# Side-chain swaps in a nanobody against an OmpR/PhoB-type domain

The target is an OmpR/PhoB-type domain-containing protein from Cellulomonas: MTATTTDQRTLVVGDLELDEVSGEVTRAGDPIHLTPTERALLTYFMRNPRRVLSKRMILDRVWRDDRGGADGVVELYVSYLRRKIDRGRAPMLHTQRGIGYVLRPPL

The starting nanobody, numbered sequentially along its chain: EVQLVESGGGLVQPGRSLTLSCAASGFTVSDAIMGWYRQAPGKQRELVAAIRDGETDYADSVKGRFTISRDNAKNSIYLQMNSLRPEDTALYYCAAYDEVIRRMYWGQGTQVTVSS

Backbone model:
């Protein structure tokens, strides 16, 4: 990491924050514990806010090897990620039916 | 060898209830992320419900009507479907994701038809 330069890279979408150095994630200041795969998925969404990411794009970025053994996994991880970041709060992770998924600021 | 066997599908009237079962072998259901998916004719497969370590999640279209549960003694998961609607008509699949080998396993599916 580039920590020797004191470069604090924080991705911010609405009240959701991800520190790319430490891996810490908060929603409105509340810590959210993510597995490494969930954090990689959230990072991809947060680098592409308001952009619909297709299932194939997500699979290629986060799973890299999807030789049929990963069919259905994107839906599963999006479900758990949504549960962790949206529960009890305004939704940010949305499904665009038939197209993909999108992370938007709450409202 | 991993196997998932769904049962409990059928023809039911709108407003009625149905329970789907999925018996697993070749792995322990509590070690996997388990899910129910459905695919209606001409539509993409969608995740309906998932369970991991007792934590559940649901598609918006079924929240408050469907309940996923796990019975570790029988190595099975269930989907309780209440207040069924014609739009719930689909082939329902049980699925398991092994996070260690990063592989998804699928059942053969069980048909649910909601029609008057």

All structures and binding changes here are computed predictions, not laboratory observations.

## The CDR loops and the target's L76–R83 stretch

Trial 1. Do A50M and D57Y, both in CDR2, make the nanobody bind better?

Result: No, predicted binding is far worse. Originally A50 rests against target Y80, while D57 hydrogen-bonds to target S79 and leans on R83. The variant cannot be placed reliably. Both replacements are larger and may crowd the target helix, though neither is tested alone.

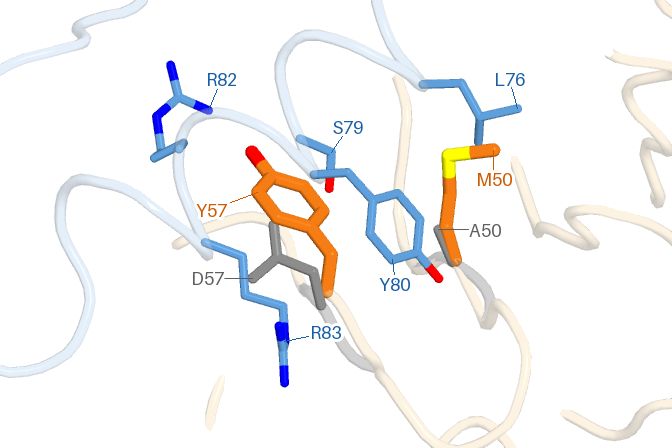
A50M and D57Y are overlaid on the earlier pose, with old side chains gray, new ones orange, and target L76, S79, Y80 and R83 blue. Each close-up shows one of several predicted models, with close polar atoms joined by dashes; a bond that most other predictions lack is treated as absent in the text.

Trial 2. Does R103H, in CDR3, compromise binding?

Result: No, predicted binding is essentially intact. R103 only grazes target G69. Histidine settles against that glycine and binder M104 picks up target V73, but these contacts bring no clear benefit, so the starting design stays.

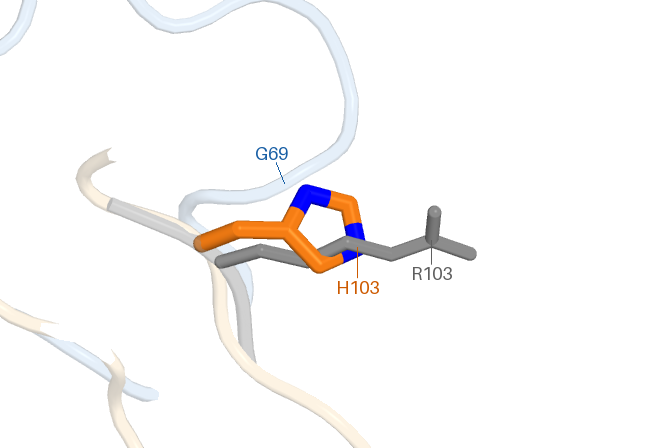
R103H is shown beside target G69.

Trial 3. How does predicted affinity change with I33K, in CDR1?

Result: It falls sharply. I33 sits against target L76 and Y77, whereas lysine hardly reaches Y77. Binder A50, R52 and E55 also lose contacts with target Y80. A charged side chain probably suits this hydrophobic patch poorly and unsettles CDR2 next door.

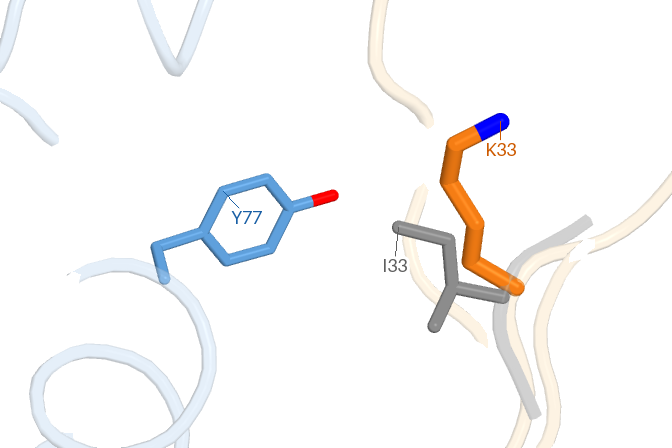
I33K appears near target Y77, with the old binder overlaid on the new pose.

Trial 4. Does a variant with D57Q in CDR2 and R102I in CDR3 outperform the best design so far?

Result: No, it is predicted to underperform badly. The swaps remove the aspartate that meets target S79 and R83, and an arginine that skims target T37, V62, W63 and G69. No dependable pose emerges, so contacts cannot show which swap is responsible.

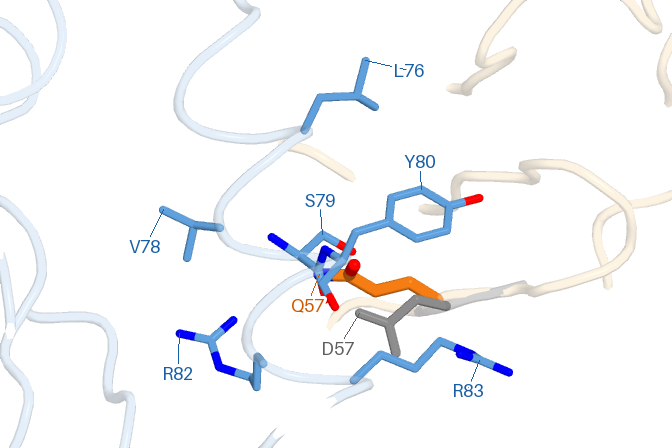
D57Q is overlaid on the earlier pose near target L76, S79, Y80 and R83.

## The rim at target G69 and R83

Trial 5. Does R103Y make the nanobody bind better?

Result: No, predicted binding stays about the same. Like histidine, tyrosine lies against target G69 while binder M104 gains target V73. Two different rings give the same outcome, suggesting that this position matters little in this pose. The swap is not kept.

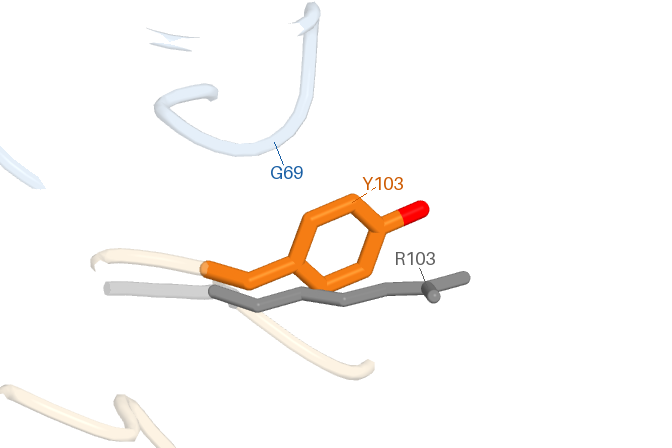
R103Y is shown beside target G69.

Trial 6. Is binding compromised by T56E, in CDR2?

Result: No, modelled binding is about unchanged, and T56 stays. Threonine and glutamate both merely brush target R83. No salt bridge forms, a reminder that placing opposite charges near each other does not ensure that they pair.

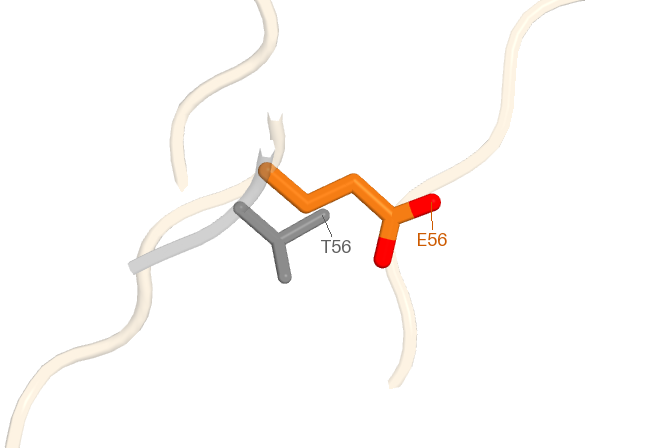
T56E is shown with no target residue close enough to draw.

## CDR3 and the target's T35–E38 stretch

Trial 7. What happens to predicted affinity with Y97M and E99D, both in CDR3?

Result: It rises, and both swaps are carried forward. Y97 hydrogen-bonds to target W63 and touches V73, L76 and Y77; methionine nestles against W63 and Y77. E99 hydrogen-bonds only to target Y77, while the shorter aspartate adds bonds to target T35 and T37, including the T37 backbone. These residues lie at the start of a helix, where exposed backbone NH groups often welcome a carboxylate.

The pose also shifts. Binder A50 and D57 gain target L76 as I33 leaves it, and framework R45 loses its salt bridge to target D71. The new hydrogen bonds plausibly outweigh the losses, but the credit belongs to the pair.

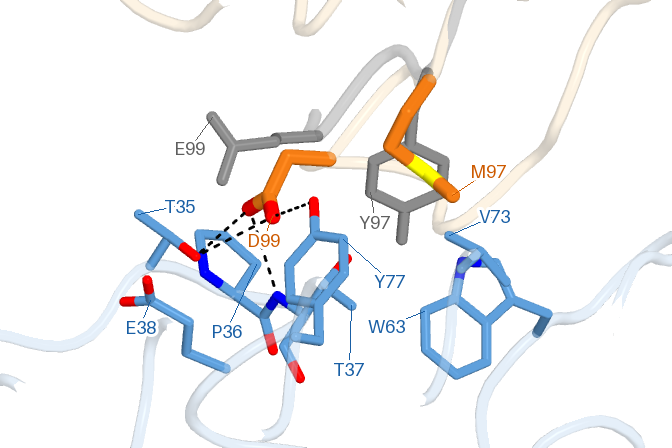
Y97M and E99D appear with target T35, T37, W63 and Y77, the old binder overlaid on the new pose.

Trial 8. Does a variant with R52L in CDR2 and R102H outperform the best design so far?

Result: No, its predicted binding is far weaker. R52 forms a salt bridge with target E38 and lies against Y80. Since the pose shift, R102 presses on target T37, A40, V62 and W63 and hydrogen-bonds to the target backbone. The variant has no trustworthy pose, and losing either long arginine could be the cause.

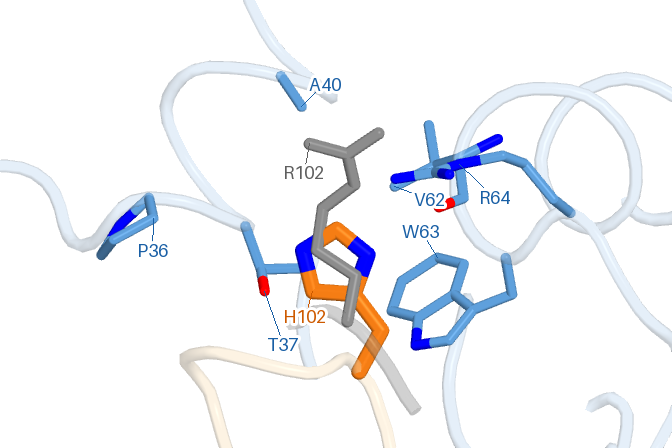
R102H is shown among target T37, A40, V62, W63 and R64.

Trial 9. Do R52M and R103Y together improve binding?

Result: No, predicted binding drops steeply. M52 keeps contact with target Y80 but cannot pair with target E38. In the present pose R103 has a salt bridge to target D65; tyrosine still touches D65 and hydrogen-bonds to target R67, but lacks the charge. The lost salt bridges are the likely cost. The harmlessness of R103Y in trial 5 may not carry over to this pose.

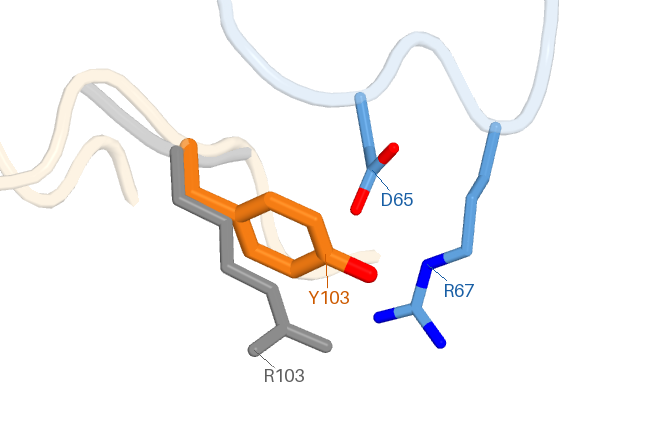
R103Y is shown with target D65 and R67.

## Across the face, from target Y80 to T37

Trial 10. Does D57V compromise binding?

Result: It does not; it strengthens predicted binding and is kept. D57 touches target L76 and forms a salt bridge with target R83. Valine gives up the bridge but covers both L76 and Y80, so a compact nonpolar group appears to be worth more here than a charge pair. Elsewhere, binder I33 moves from target Y77 to Y80, framework Q44 and R45 gain contacts with target D71 and G72, and binder R102 loses contacts with target W63 and R64.

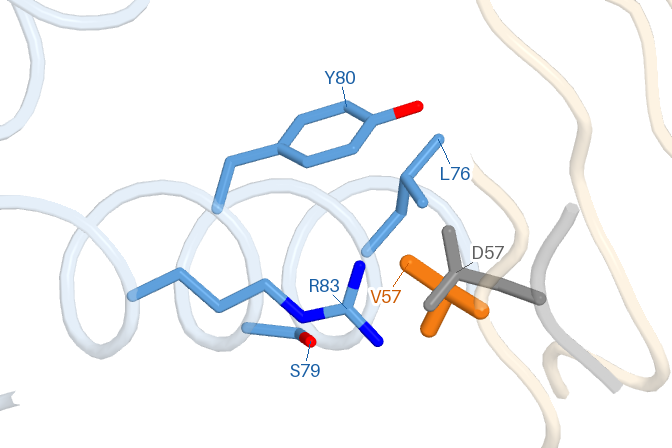
D57V is shown with target L76, S79, Y80 and R83.

Trial 11. How does predicted affinity respond to R52M combined with I101E in CDR3?

Result: It falls a long way. I101 has no lasting target contact, and glutamate there gains a salt bridge to target R64. However, M52 again loses the bridge to target E38 while staying on Y80, and the newly gained framework contacts disappear. R52M is common to two large losses, which points to the E38 pairing without isolating it.

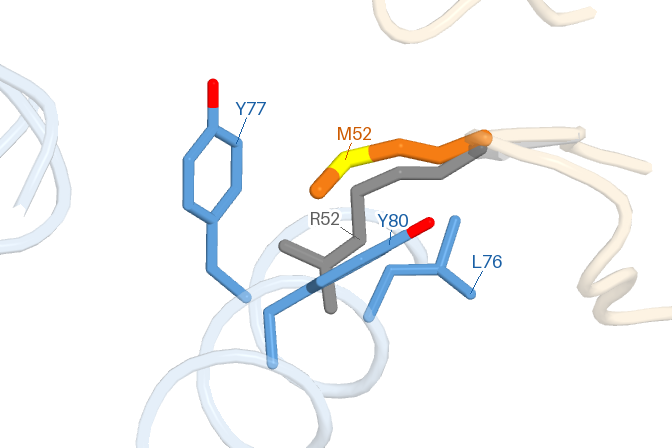
R52M appears near target L76, Y77 and Y80, with the old binder overlaid on the new pose.

Trial 12. Does a variant with V57T and D99E outperform the best design so far?

Result: No, it is predicted to underperform. T57 retains target L76 and hydrogen-bonds to R83, but lets go of Y80. E99 still bonds to target T35, T37 and Y77, yet its side chain misses the T37 backbone. Framework L47 also loses target E75. Added polarity at 57, added length at 99, or both may be responsible.

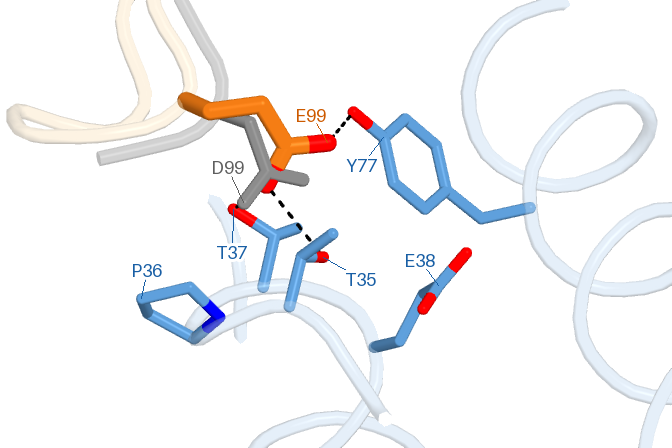
D99E is shown with target T35, T37, E38 and Y77.

## CDR1 and the neighboring loops

Trial 13. Do A32Y in CDR1 and D98N in CDR3 make the nanobody bind better?

Result: Yes, predicted binding goes up, and both swaps are carried forward. Neither position touches the target consistently, before or after. Binder R102 regains target W63, but the contacts otherwise leave the gain unexplained. An indirect effect on loop shape is possible.

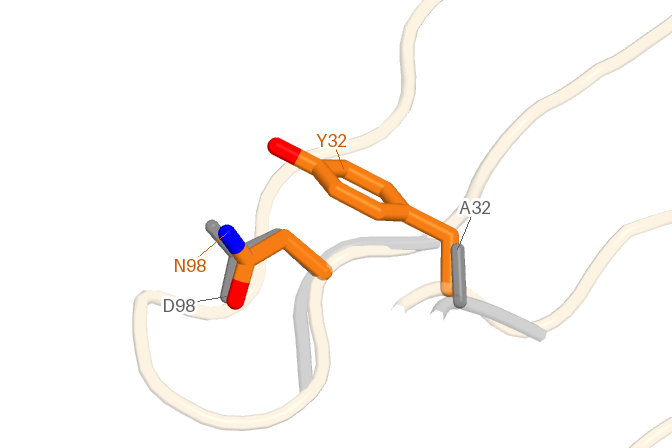
A32Y and D98N are shown with no target residue near enough to draw.

Trial 14. Do I33W and V57W compromise binding?

Result: Yes, severely, according to the prediction. Where I33 meets only target Y80, W33 spreads across V73, L76, Y77 and Y80. W57 keeps target L76 but loses Y80. The pose shifts, and framework Y37, Q44 and R45 lose their packing against target G72, D71 and A70. The bulky rings may lever the framework away, so a residue can gain contacts while the whole interface suffers.

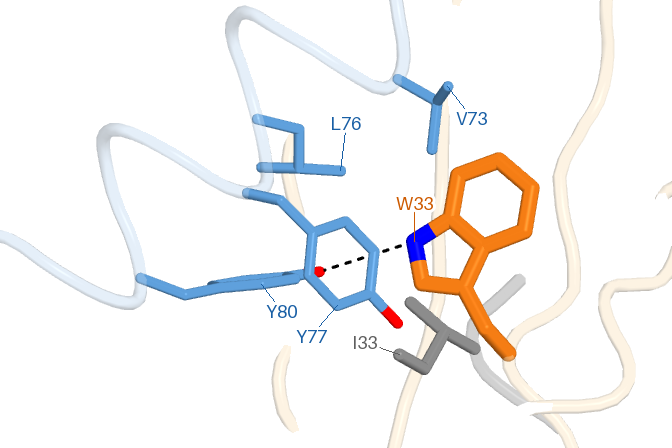
I33W is shown against target V73, L76, Y77 and Y80.

## Around target T37, W63 and Y77

Trial 15. What do V57D and D99E do to predicted affinity?

Result: It falls sharply. Both swaps restore starting residues. D57 trades target Y80 for the salt bridge to R83, undoing trial 10. E99 keeps bonds to target T35 and Y77, but its side chain no longer bonds to T37 and sits near the negative target E38. The loss is larger than in trial 12, consistent with aspartate suiting position 57 less than threonine, although the parent designs differ.

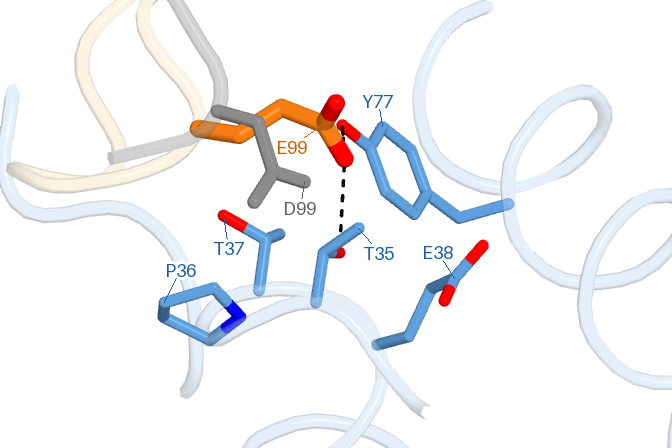
D99E appears beside target T35, T37, E38 and Y77.

Trial 16. Does a variant with D99M and R102M outperform the best design so far?

Result: No, it is predicted to fall far behind. M99 loses all of the aspartate's hydrogen bonds and only grazes target Y77. M102 lies against target W63 and Y77 but gives up the arginine's hold on T37 and V62. The pose shifts, and framework contacts with target A70, D71 and G72 are lost or rearranged. Nonpolar packing seems a poor substitute for these polar anchors.

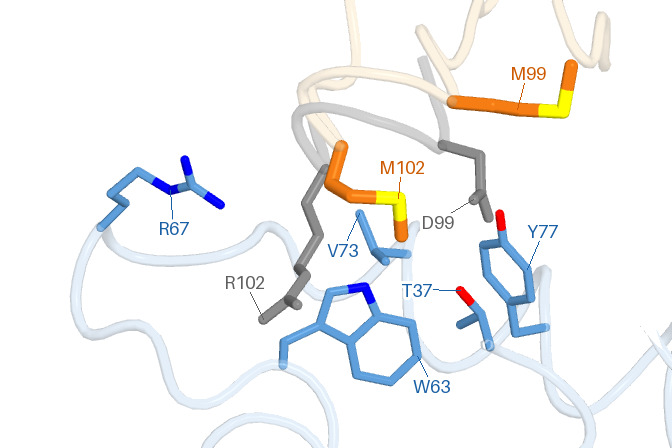
D99M and R102M appear with target T37, W63 and Y77, the old binder overlaid on the new pose.

Trial 17. Does M97R make the nanobody bind better?

Result: No, predicted binding is far worse. M97 fits among target T37, W63 and Y77, and with arginine there the nanobody finds no reliable placement. Since tyrosine and methionine both support a pose, the likely problem is forcing a charge into a largely nonpolar site.

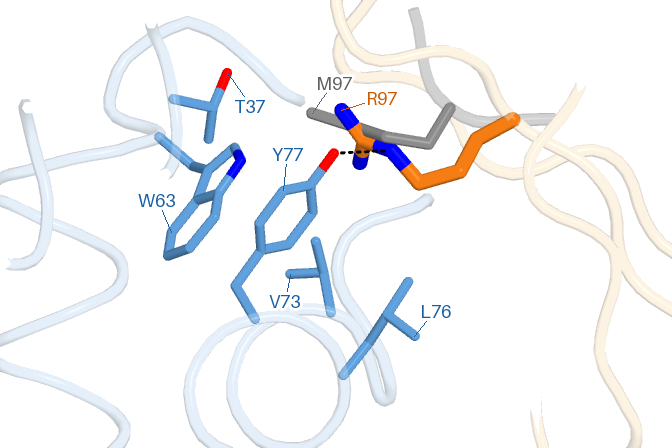
M97R is shown among target T37, W63, V73, L76 and Y77.

## The whole interface

The best design overall comes from trial 13 and carries A32Y, D57V, Y97M, D98N and E99D. It is predicted to bind far better than the start, with a confidently modelled interface.

Its sequence: EVQLVESGGGLVQPGRSLTLSCAASGFTVSDYIMGWYRQAPGKQRELVAAIRDGETVYADSVKGRFTISRDNAKNSIYLQMNSLRPEDTALYYCAAMNDVIRRMYWGQGTQVTVSS

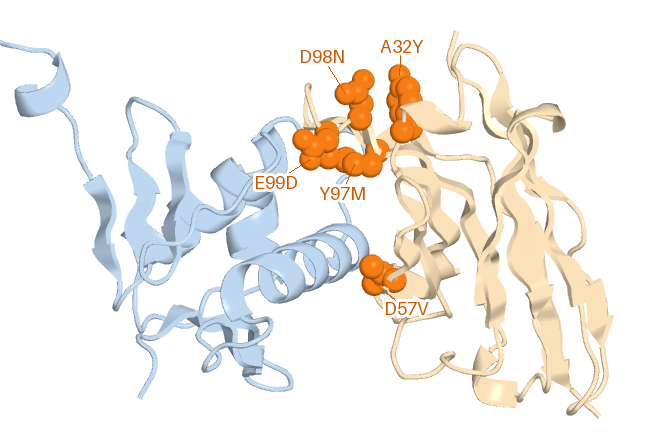
The final complex has the target in pale blue and the binder in pale orange, with side chains that differ from the start as orange spheres.

In CDR3, the predictions favor a short carboxylate at 99 to hydrogen-bond with target T35, T37 and Y77, together with an uncharged, flexible methionine at 97 against target W63 and Y77. Arginine at 102 adds the reach to meet target V62 and W63.

In CDR2, they favor a compact hydrophobic residue at 57 over target L76 and Y80, the only gain traced to a single swap. Around it, binder I33, L47 and A50 supply nonpolar packing, while R52 and E55 pair with target E38 and R83. The evidence for R52, D99 and R102 comes from paired swaps, and Y32 with N98 helps for reasons that remain unclear. Framework Y37, Q44, R45 and W106, never swapped here, hold the target's G68–G72 stretch.

The predictions disfavor positive charge at binder positions 33 and 97. In combination with other swaps, they also disfavor large rings at 57, longer side chains at 99, and removal of R52 or R102. A new contact or salt bridge seems worthwhile only if the rest of the interface stays well seated.